Reshaping a nanobody along the edge of a target strand

An exposed strand poses a double chemical problem: its backbone offers hydrogen bonds only to a well-aligned partner, and the side chains around it must be accommodated without spoiling that alignment. Here the strand belongs to a DUF2479 domain-containing protein from Eubacteriales, and the binder is a nanobody of 124 residues.

Target sequence: MKINEIKALDYQTDGDLLTIPFAETSVEAVLALDSAVLTVKTDAGDPVEVLAGYALKTATVAAADPTSVTAVYTRAVDGTAAALDTISARLVESEKENKLLKAQVSAATERSDFIEDCIAEMAVQVYNDEV

Starting nanobody: QVQLVESGGGLVQTGDSLRLSCAASGRTDSIELMGWFRQAPGKERELVAAISKNEIVFYYADFAKGRFTISRDNAKNMLYLRMSSLKPEDTAVYYCAAGRTVEDMLRAEEYDYWGQGTQVTVSS

Computed backbone of the complex, before any changes:
Amino acid sequence: MKINEIKALDYQTDGDLLTIPFAETSVEAVLALDSAVLTVKTDAGDPVEVLAGYALKTATVAAADPTSVTAVYTRAVDGTAAALDTISARLVESEKENKLLKAQVSAATERSDFIEDCIAEMAVQVYNDEV
Amino acid sequence: QVQLVESGGGLVQTGDSLRLSCAASGRTDSIELMGWFRQAPGKERELVAAISKNEIVFYYADFAKGRFTISRDNAKNMLYLRMSSLKPEDTAVYYCAAGRTVEDMLRAEEYDYWGQGTQVTVSS
Repeated sequence: MKINEIKALDYQTDGDLLTIPFAETSVEAVLALDSAVLTVKTDAGDPVEVLAGYALKTATVAAADPTSVTAVYTRAVDGTAAALDTISARLVESEKENKLLKAQVSAATERSDFIEDCIAEMAVQVYNDEV
Repeated sequence: QVQLVESGGGLVQTGDSLRLSCAASGRTDSIELMGWFRQAPGKERELVAAISKNEIVFYYADFAKGRFTISRDNAKNMLYLRMSSLKPEDTAVYYCAAGRTVEDMLRAEEYDYWGQGTQVTVSS
């Protein structure tokens, strides 16, 4: 899976704590993430979940592999947690709709290109008939 | 210029605890990374633990996990290493080191300033 654009092996929540074992990255890349909105994606880039309202607490570099960084985040105070959960669900749905719309635009473009080729072929036939 | 002075080393027995201290002085405003290295006789110097200035970024060597704790006091410009459950293989000279970035923090080349070292000897 990925979180934003960084490979992650998993994520775990325990109360207000969120733990993410990032892989194939650097501590600089993890520090640069905007943890206010973390988008969980499949390896193919499909959004699955949004984890909102977190602040980075620690980032620990693995002894055996310096490209493995475990980040621990803390969540905002209780009064915002329910609102953030609602916003996160809406954001995931909006991202799924955005991905579908992009695919529909791509398919429409391919159909338009095919039609353009057909028009060019018909233009050749019209020219030959006028001779 | 930054100066680093270690203290707290000594002779202890297996299972004992010991706290190393490192006092930083001089132009410390550019220090983003501090760490402890150790070097046993006939061995290469190795990173024990490291911590960033904002206390967010950490590293611990495998032999240190669960036994050693790095911490710092930015108001006093102090770095600490609390060592517990000490073993004879922990016998080494321990060095305080400081660098300007957390990038490549595992590499000794990223540490610009070094202390003189303090001896830790753990007897059976």

All structures and binding outcomes here are computed, and none is measured. Numbering runs sequentially along each chain, without an antibody scheme.

The site comprises a target strand from Leu56 to Ala62, the following loop through Pro66, and helical residues Val27, Glu28 and Leu31. The nanobody's CDR2 pairs with the strand, while CDR3 approaches the helix and loop. Replacements are always in the binder, and each mutant is compared with the baseline, the best design so far.

Mutant 1. The I56N form of the binder is predicted to grip the target far less tightly. Binder Ile56 packs against target Leu56 and Thr58 and pairs its backbone with Ala59. With asparagine, no reliable pose emerges, suggesting that a polar amide cannot replace this hydrocarbon contact.

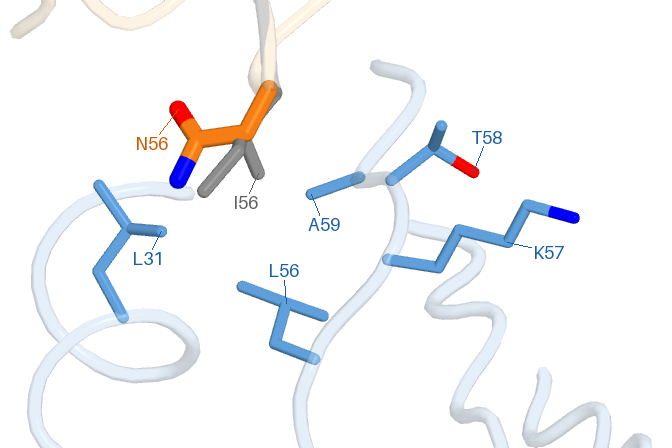
I56N beside target Leu56, Thr58 and Ala59, with the old side chain gray, the new one orange and target residues blue. In every panel, a dashed line is a polar contact in that particular model; a bond that most other predictions lack is treated as absent in the text.

Mutant 2. Put simply, F58L makes the binder stick less tightly in the model. Binder Phe58 rests on target Thr58 and forms backbone hydrogen bonds with Ala59 and Val61. Leucine gives no dependable pose, so hydrophobicity alone seems insufficient; the flat ring may matter.

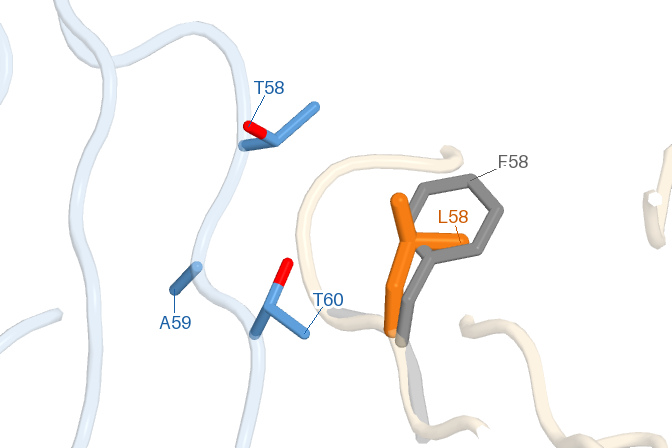
F58L near target Thr58, Ala59 and Thr60.

Mutant 3. E55N/F58G is a large predicted loss for binding. Binder Glu55 only grazes target Lys57, whereas glycine at 58 removes the ring and makes the pairing backbone more flexible. Glycine is the likelier culprit, but the mutant has no trustworthy pose and the replacements are not separated.

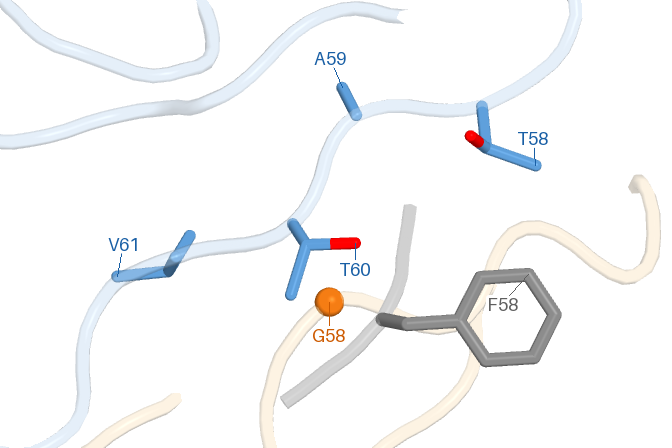
F58G laid onto the baseline pose, near target Thr58 to Val61.

Mutant 4. The binder bearing F58Y/L106S is expected to engage the target far less tightly than the baseline does. Tyrosine adds a hydroxyl to the ring lying on target Thr58, and serine removes a leucine that brushes target Val61, Ala62, Ala63 and Pro66. The complex cannot be placed with confidence, and either added polar group could be responsible.

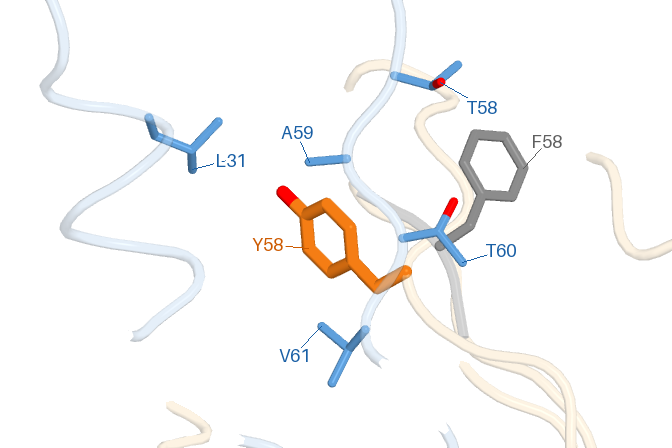
F58Y laid onto the baseline pose, near target Thr58 to Val61.

Mutant 5. From the model, F58L/R100L seems strongly unfavorable to binding, and again the pose is uncertain. Binder Arg100 has no consistent target contact, so contacts do not explain what its replacement does. It evidently fails to rescue leucine at 58.

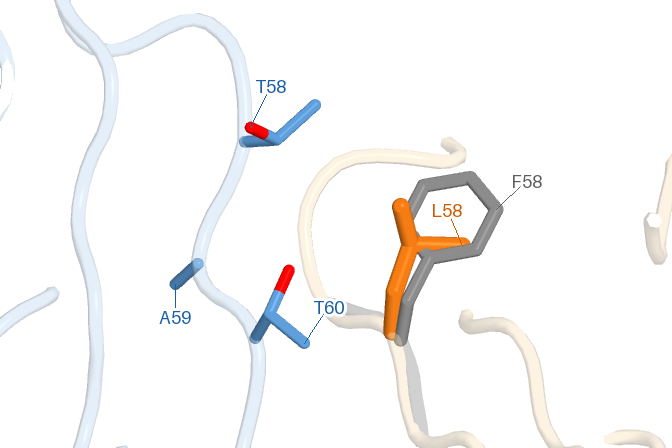
F58L beside target Thr58, Ala59 and Thr60.

Mutant 6. The Y59S form is predicted to grip more tightly, and it becomes the baseline. Binder Tyr59 lies against target Val61 and Ala63; serine keeps the Val61 contact and adds a hydrogen bond to that residue's backbone. Binder Leu106 now settles on Ala63, while binder Glu103 loses a backbone hydrogen bond to target Glu28. The short hydroxyl side chain may suit the strand edge better than the bulky ring.

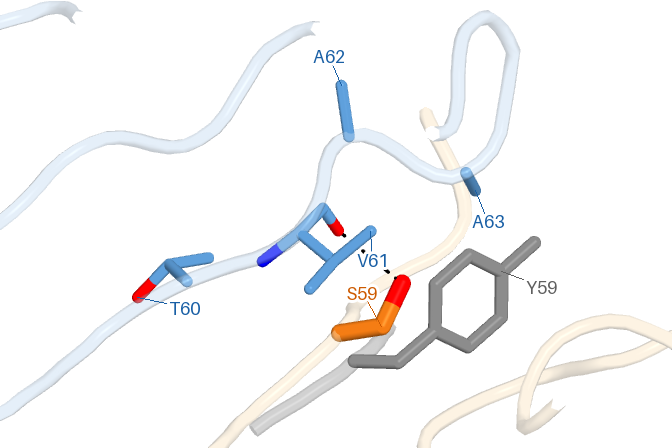
Y59S near target Thr60 to Ala63.

Mutant 7. I56K/S59K makes the binder stick far less tightly, according to the prediction. One lysine replaces the packing on target Leu56 and Thr58, and the other replaces the serine bonded to Val61. No convincing pose remains, plausibly because both charges are brought against uncharged surfaces.

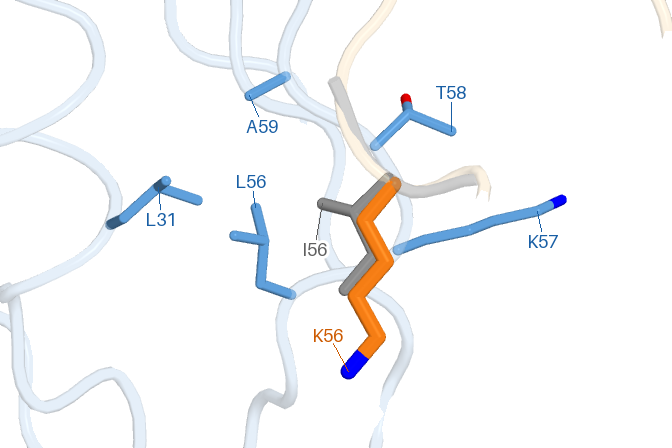
I56K laid onto the baseline pose, near target Leu56 to Ala59.

Mutant 8. V57Y/S59V is a large computed loss, with no reliable pose. Binder Val57 nestles against target Val27 and Leu31, where tyrosine may be too big. Valine at 59 also forfeits serine's hydrogen bond, so the cause is unresolved.

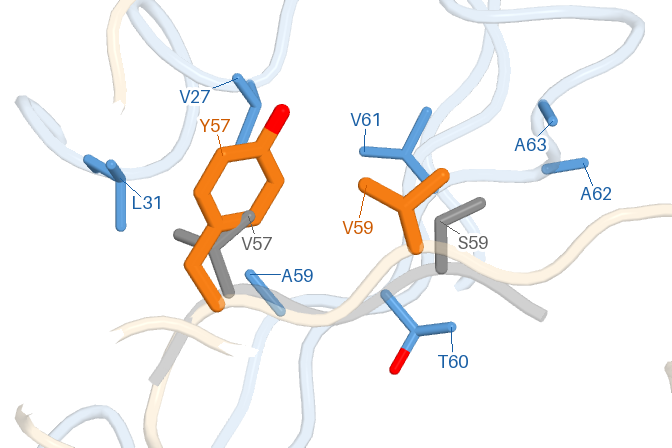
V57Y/S59V near target Val27, Leu31 and Val61.

Mutant 9. The binder bearing V57T/S59Q is predicted to engage far less tightly than the baseline. Threonine keeps valine's shape but presents a hydroxyl to target Val27 and Leu31, while glutamine extends its polar group farther than the serine that bonds to Val61. Either could explain why the pose becomes uncertain.

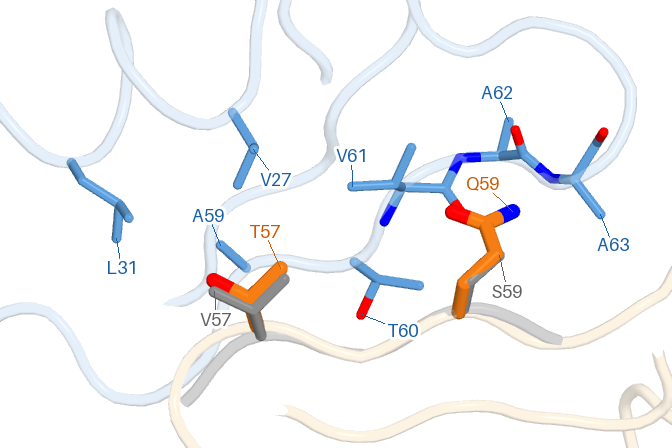
V57T/S59Q laid onto the baseline pose, near target Val27, Leu31 and Val61.

Mutant 10. S59R/E103L appears strongly unfavorable to predicted binding. Leucine removes the negative charge of binder Glu103 from beside target Glu28, which should help in principle. Yet no dependable pose survives, perhaps because the long, charged arginine fits poorly against target Val61.

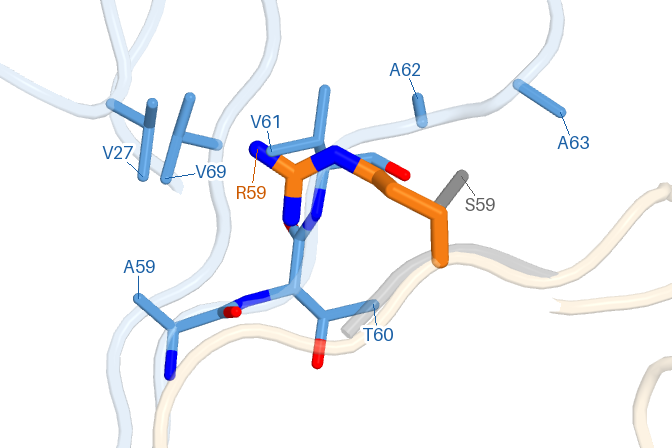
S59R laid onto the baseline pose, near target Val61 to Ala63.

Mutant 11. The V102L/E103H form grips more tightly in the model, and both replacements carry forward. Binder Val102 only skims target Val27, whereas leucine also reaches lightly to Glu28 and Leu31. Histidine at 103 just touches Glu28 and ends the pairing of like charges. Less repulsion and longer reach are both plausible contributors.

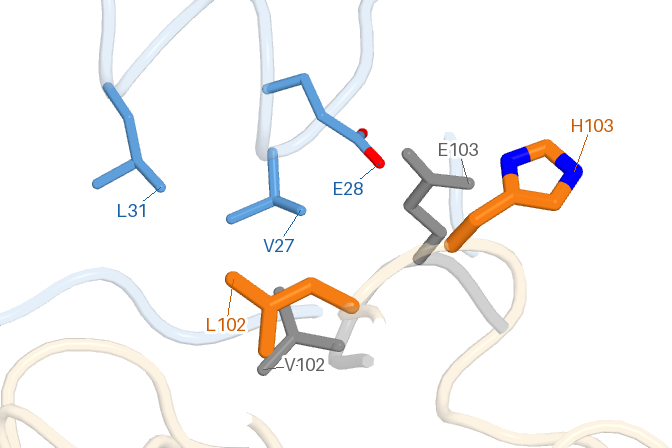
V102L/E103H beside target Val27, Glu28 and Leu31.

Mutant 12. In short, F58Q/L102G is expected to make the binder stick less tightly. Binder Gln58 retains the backbone bonds to target Ala59 and Val61 but no longer packs on Thr58, and Gly102 loses touch with the helix. Binder Tyr60 gains a backbone bond to target Ala63, while binder Met105 leaves Val61. Strand pairing apparently does not compensate for lost side-chain contact.

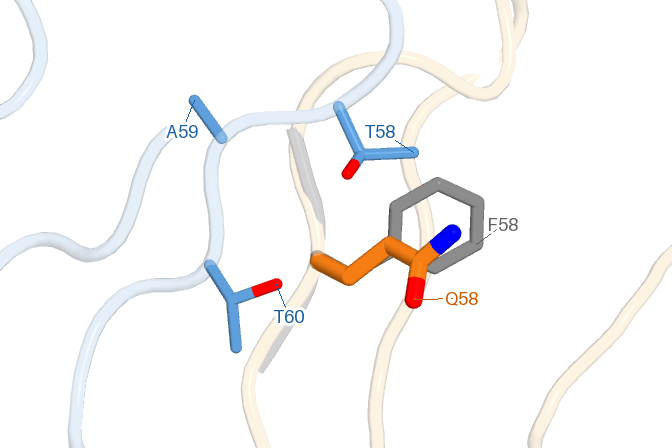
F58Q near target Thr58, Ala59 and Thr60.

Mutant 13. S59I/L106W is a predicted gain for binding and becomes the baseline. Binder Ile59 trades serine's hydrogen bond for packing on both target Val61 and Ala63. Trp106 rests on target Pro66, giving up leucine's contact with Ala63; aromatic rings often stack well on proline. Binder Phe58 adds contact with target Thr60 and binder Tyr60 gains a backbone bond to Ala63, though binder Met105 no longer packs on Val61. The credit belongs to the pair.

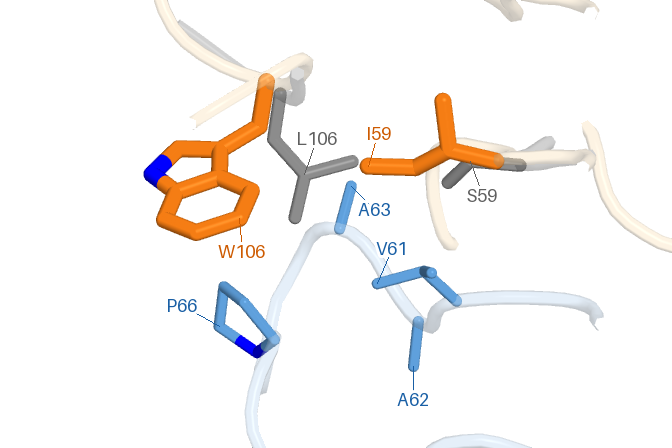
S59I/L106W near target Val61, Ala63 and Pro66.

Mutant 14. The binder bearing I56L/W106Y is computed to engage far less tightly than the baseline. Binder Leu56 keeps the backbone bond to target Ala59 but loses the packing on target Leu56 and Thr58, while Tyr106 still meets Pro66. This points toward isoleucine's branching pattern, although the smaller ring at 106 may also cost something.

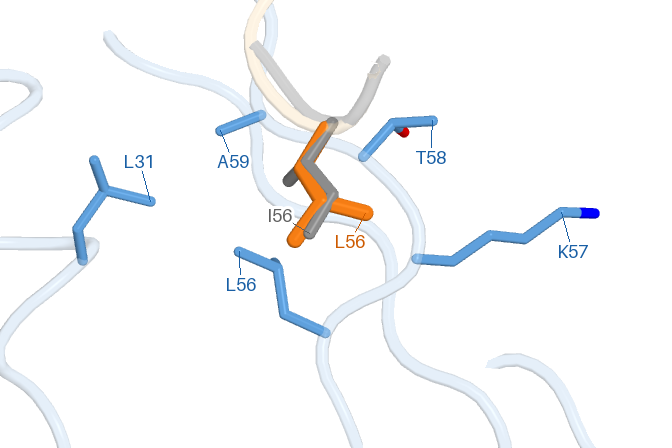
I56L beside target Leu56, Thr58 and Ala59.

Mutant 15. V57I/W106L seems unfavorable to binding in the prediction. Binder Ile57 still contacts target Val27 and Leu31, and Leu106 covers Ala63 and Pro66, but binder Ile59 loses its packing on Val61. Extra bulk at 57 may shift the strand, or the tryptophan may be missed.

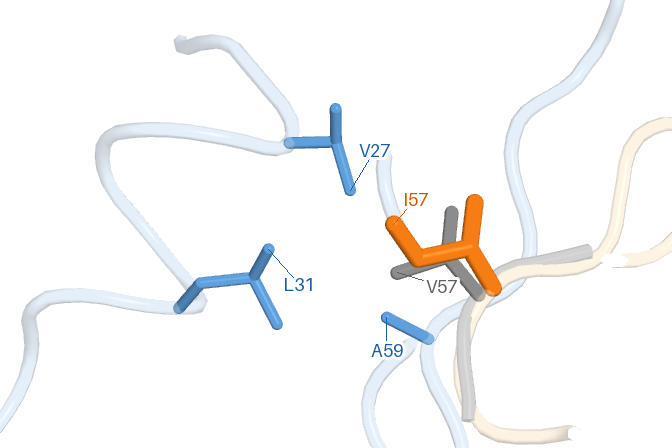
V57I near target Val27, Leu31 and Ala59.

Mutant 16. The I56W/F58K form is predicted to grip far less tightly. It puts a large ring where isoleucine fits against target Leu56 and Thr58, and a charge where phenylalanine covers Thr58 and Thr60. With both contacts altered, no credible pose is found.

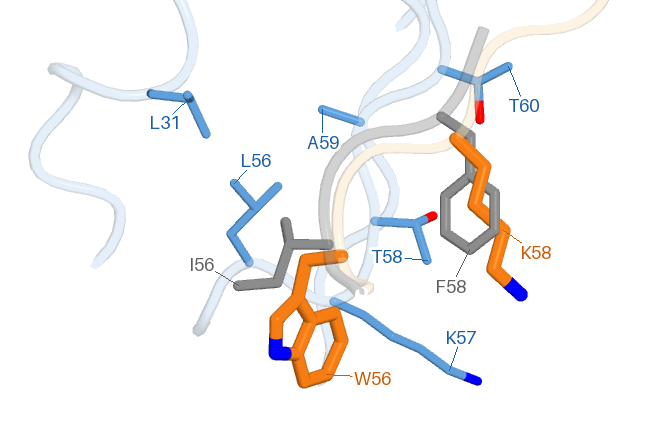
I56W/F58K laid onto the baseline pose, near target Leu56 to Thr60.

Mutant 17. Put simply, I59Y/W106L makes the modelled binder stick far less tightly. These restored starting residues still make contacts: Tyr59 with target Val61 and Ala63, and Leu106 with Pro66. However, binder Phe58 leaves target Thr60 and binder Tyr60 loses its backbone bond to Ala63, although binder His103 gains one to Glu28. Together with the Y59S result, this suggests that tyrosine at 59 hinders a close fit.

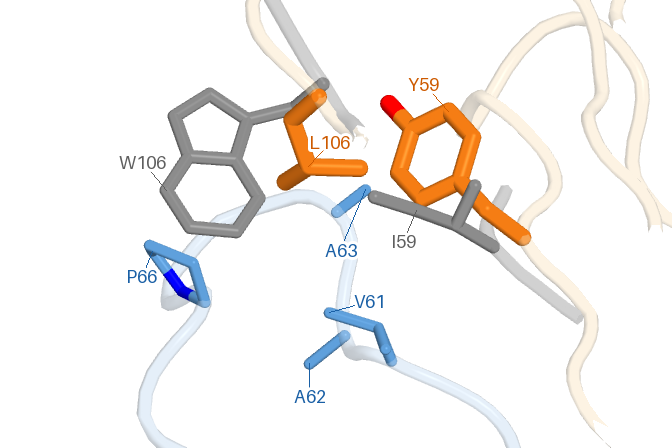
I59Y/W106L near target Val61, Ala63 and Pro66.

The best design overall is mutant 13, carrying Y59I/V102L/E103H/L106W relative to the start. It is predicted to bind far better than the starting nanobody, with moderate confidence in the modelled interface.

Final nanobody: QVQLVESGGGLVQTGDSLRLSCAASGRTDSIELMGWFRQAPGKERELVAAISKNEIVFIYADFAKGRFTISRDNAKNMLYLRMSSLKPEDTAVYYCAAGRTLHDMWRAEEYDYWGQGTQVTVSS

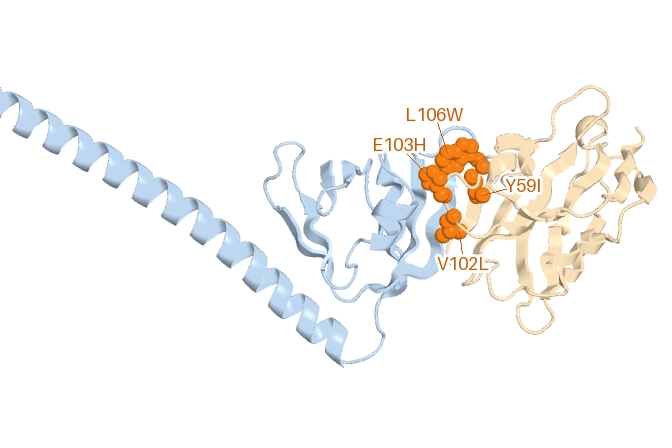
The final complex, with the target pale blue, the binder pale orange and side chains that differ from the start as orange spheres.

The predictions favor a binder whose residues 56, 58 and 60 pair their backbones with target Ala59, Val61 and Ala63, supported by closely fitted nonpolar side chains. They favor isoleucine at 56 against target Leu56 and Thr58, valine at 57 against Val27 and Leu31, and phenylalanine at 58 over Thr58 and Thr60. At 59, serine improves on tyrosine, and isoleucine does better still when accompanied by tryptophan at 106 on target Pro66. Near target Glu28, leucine at 102 with histidine at 103 is preferred to the original valine and glutamate.

The predictions argue against long charged side chains or tyrosine at 59, and probably against an acidic residue facing Glu28. Above all, they discourage disturbing binder positions 56 to 58, where every mutant tested fares worse, even with conservative replacements, although most also carry a second change.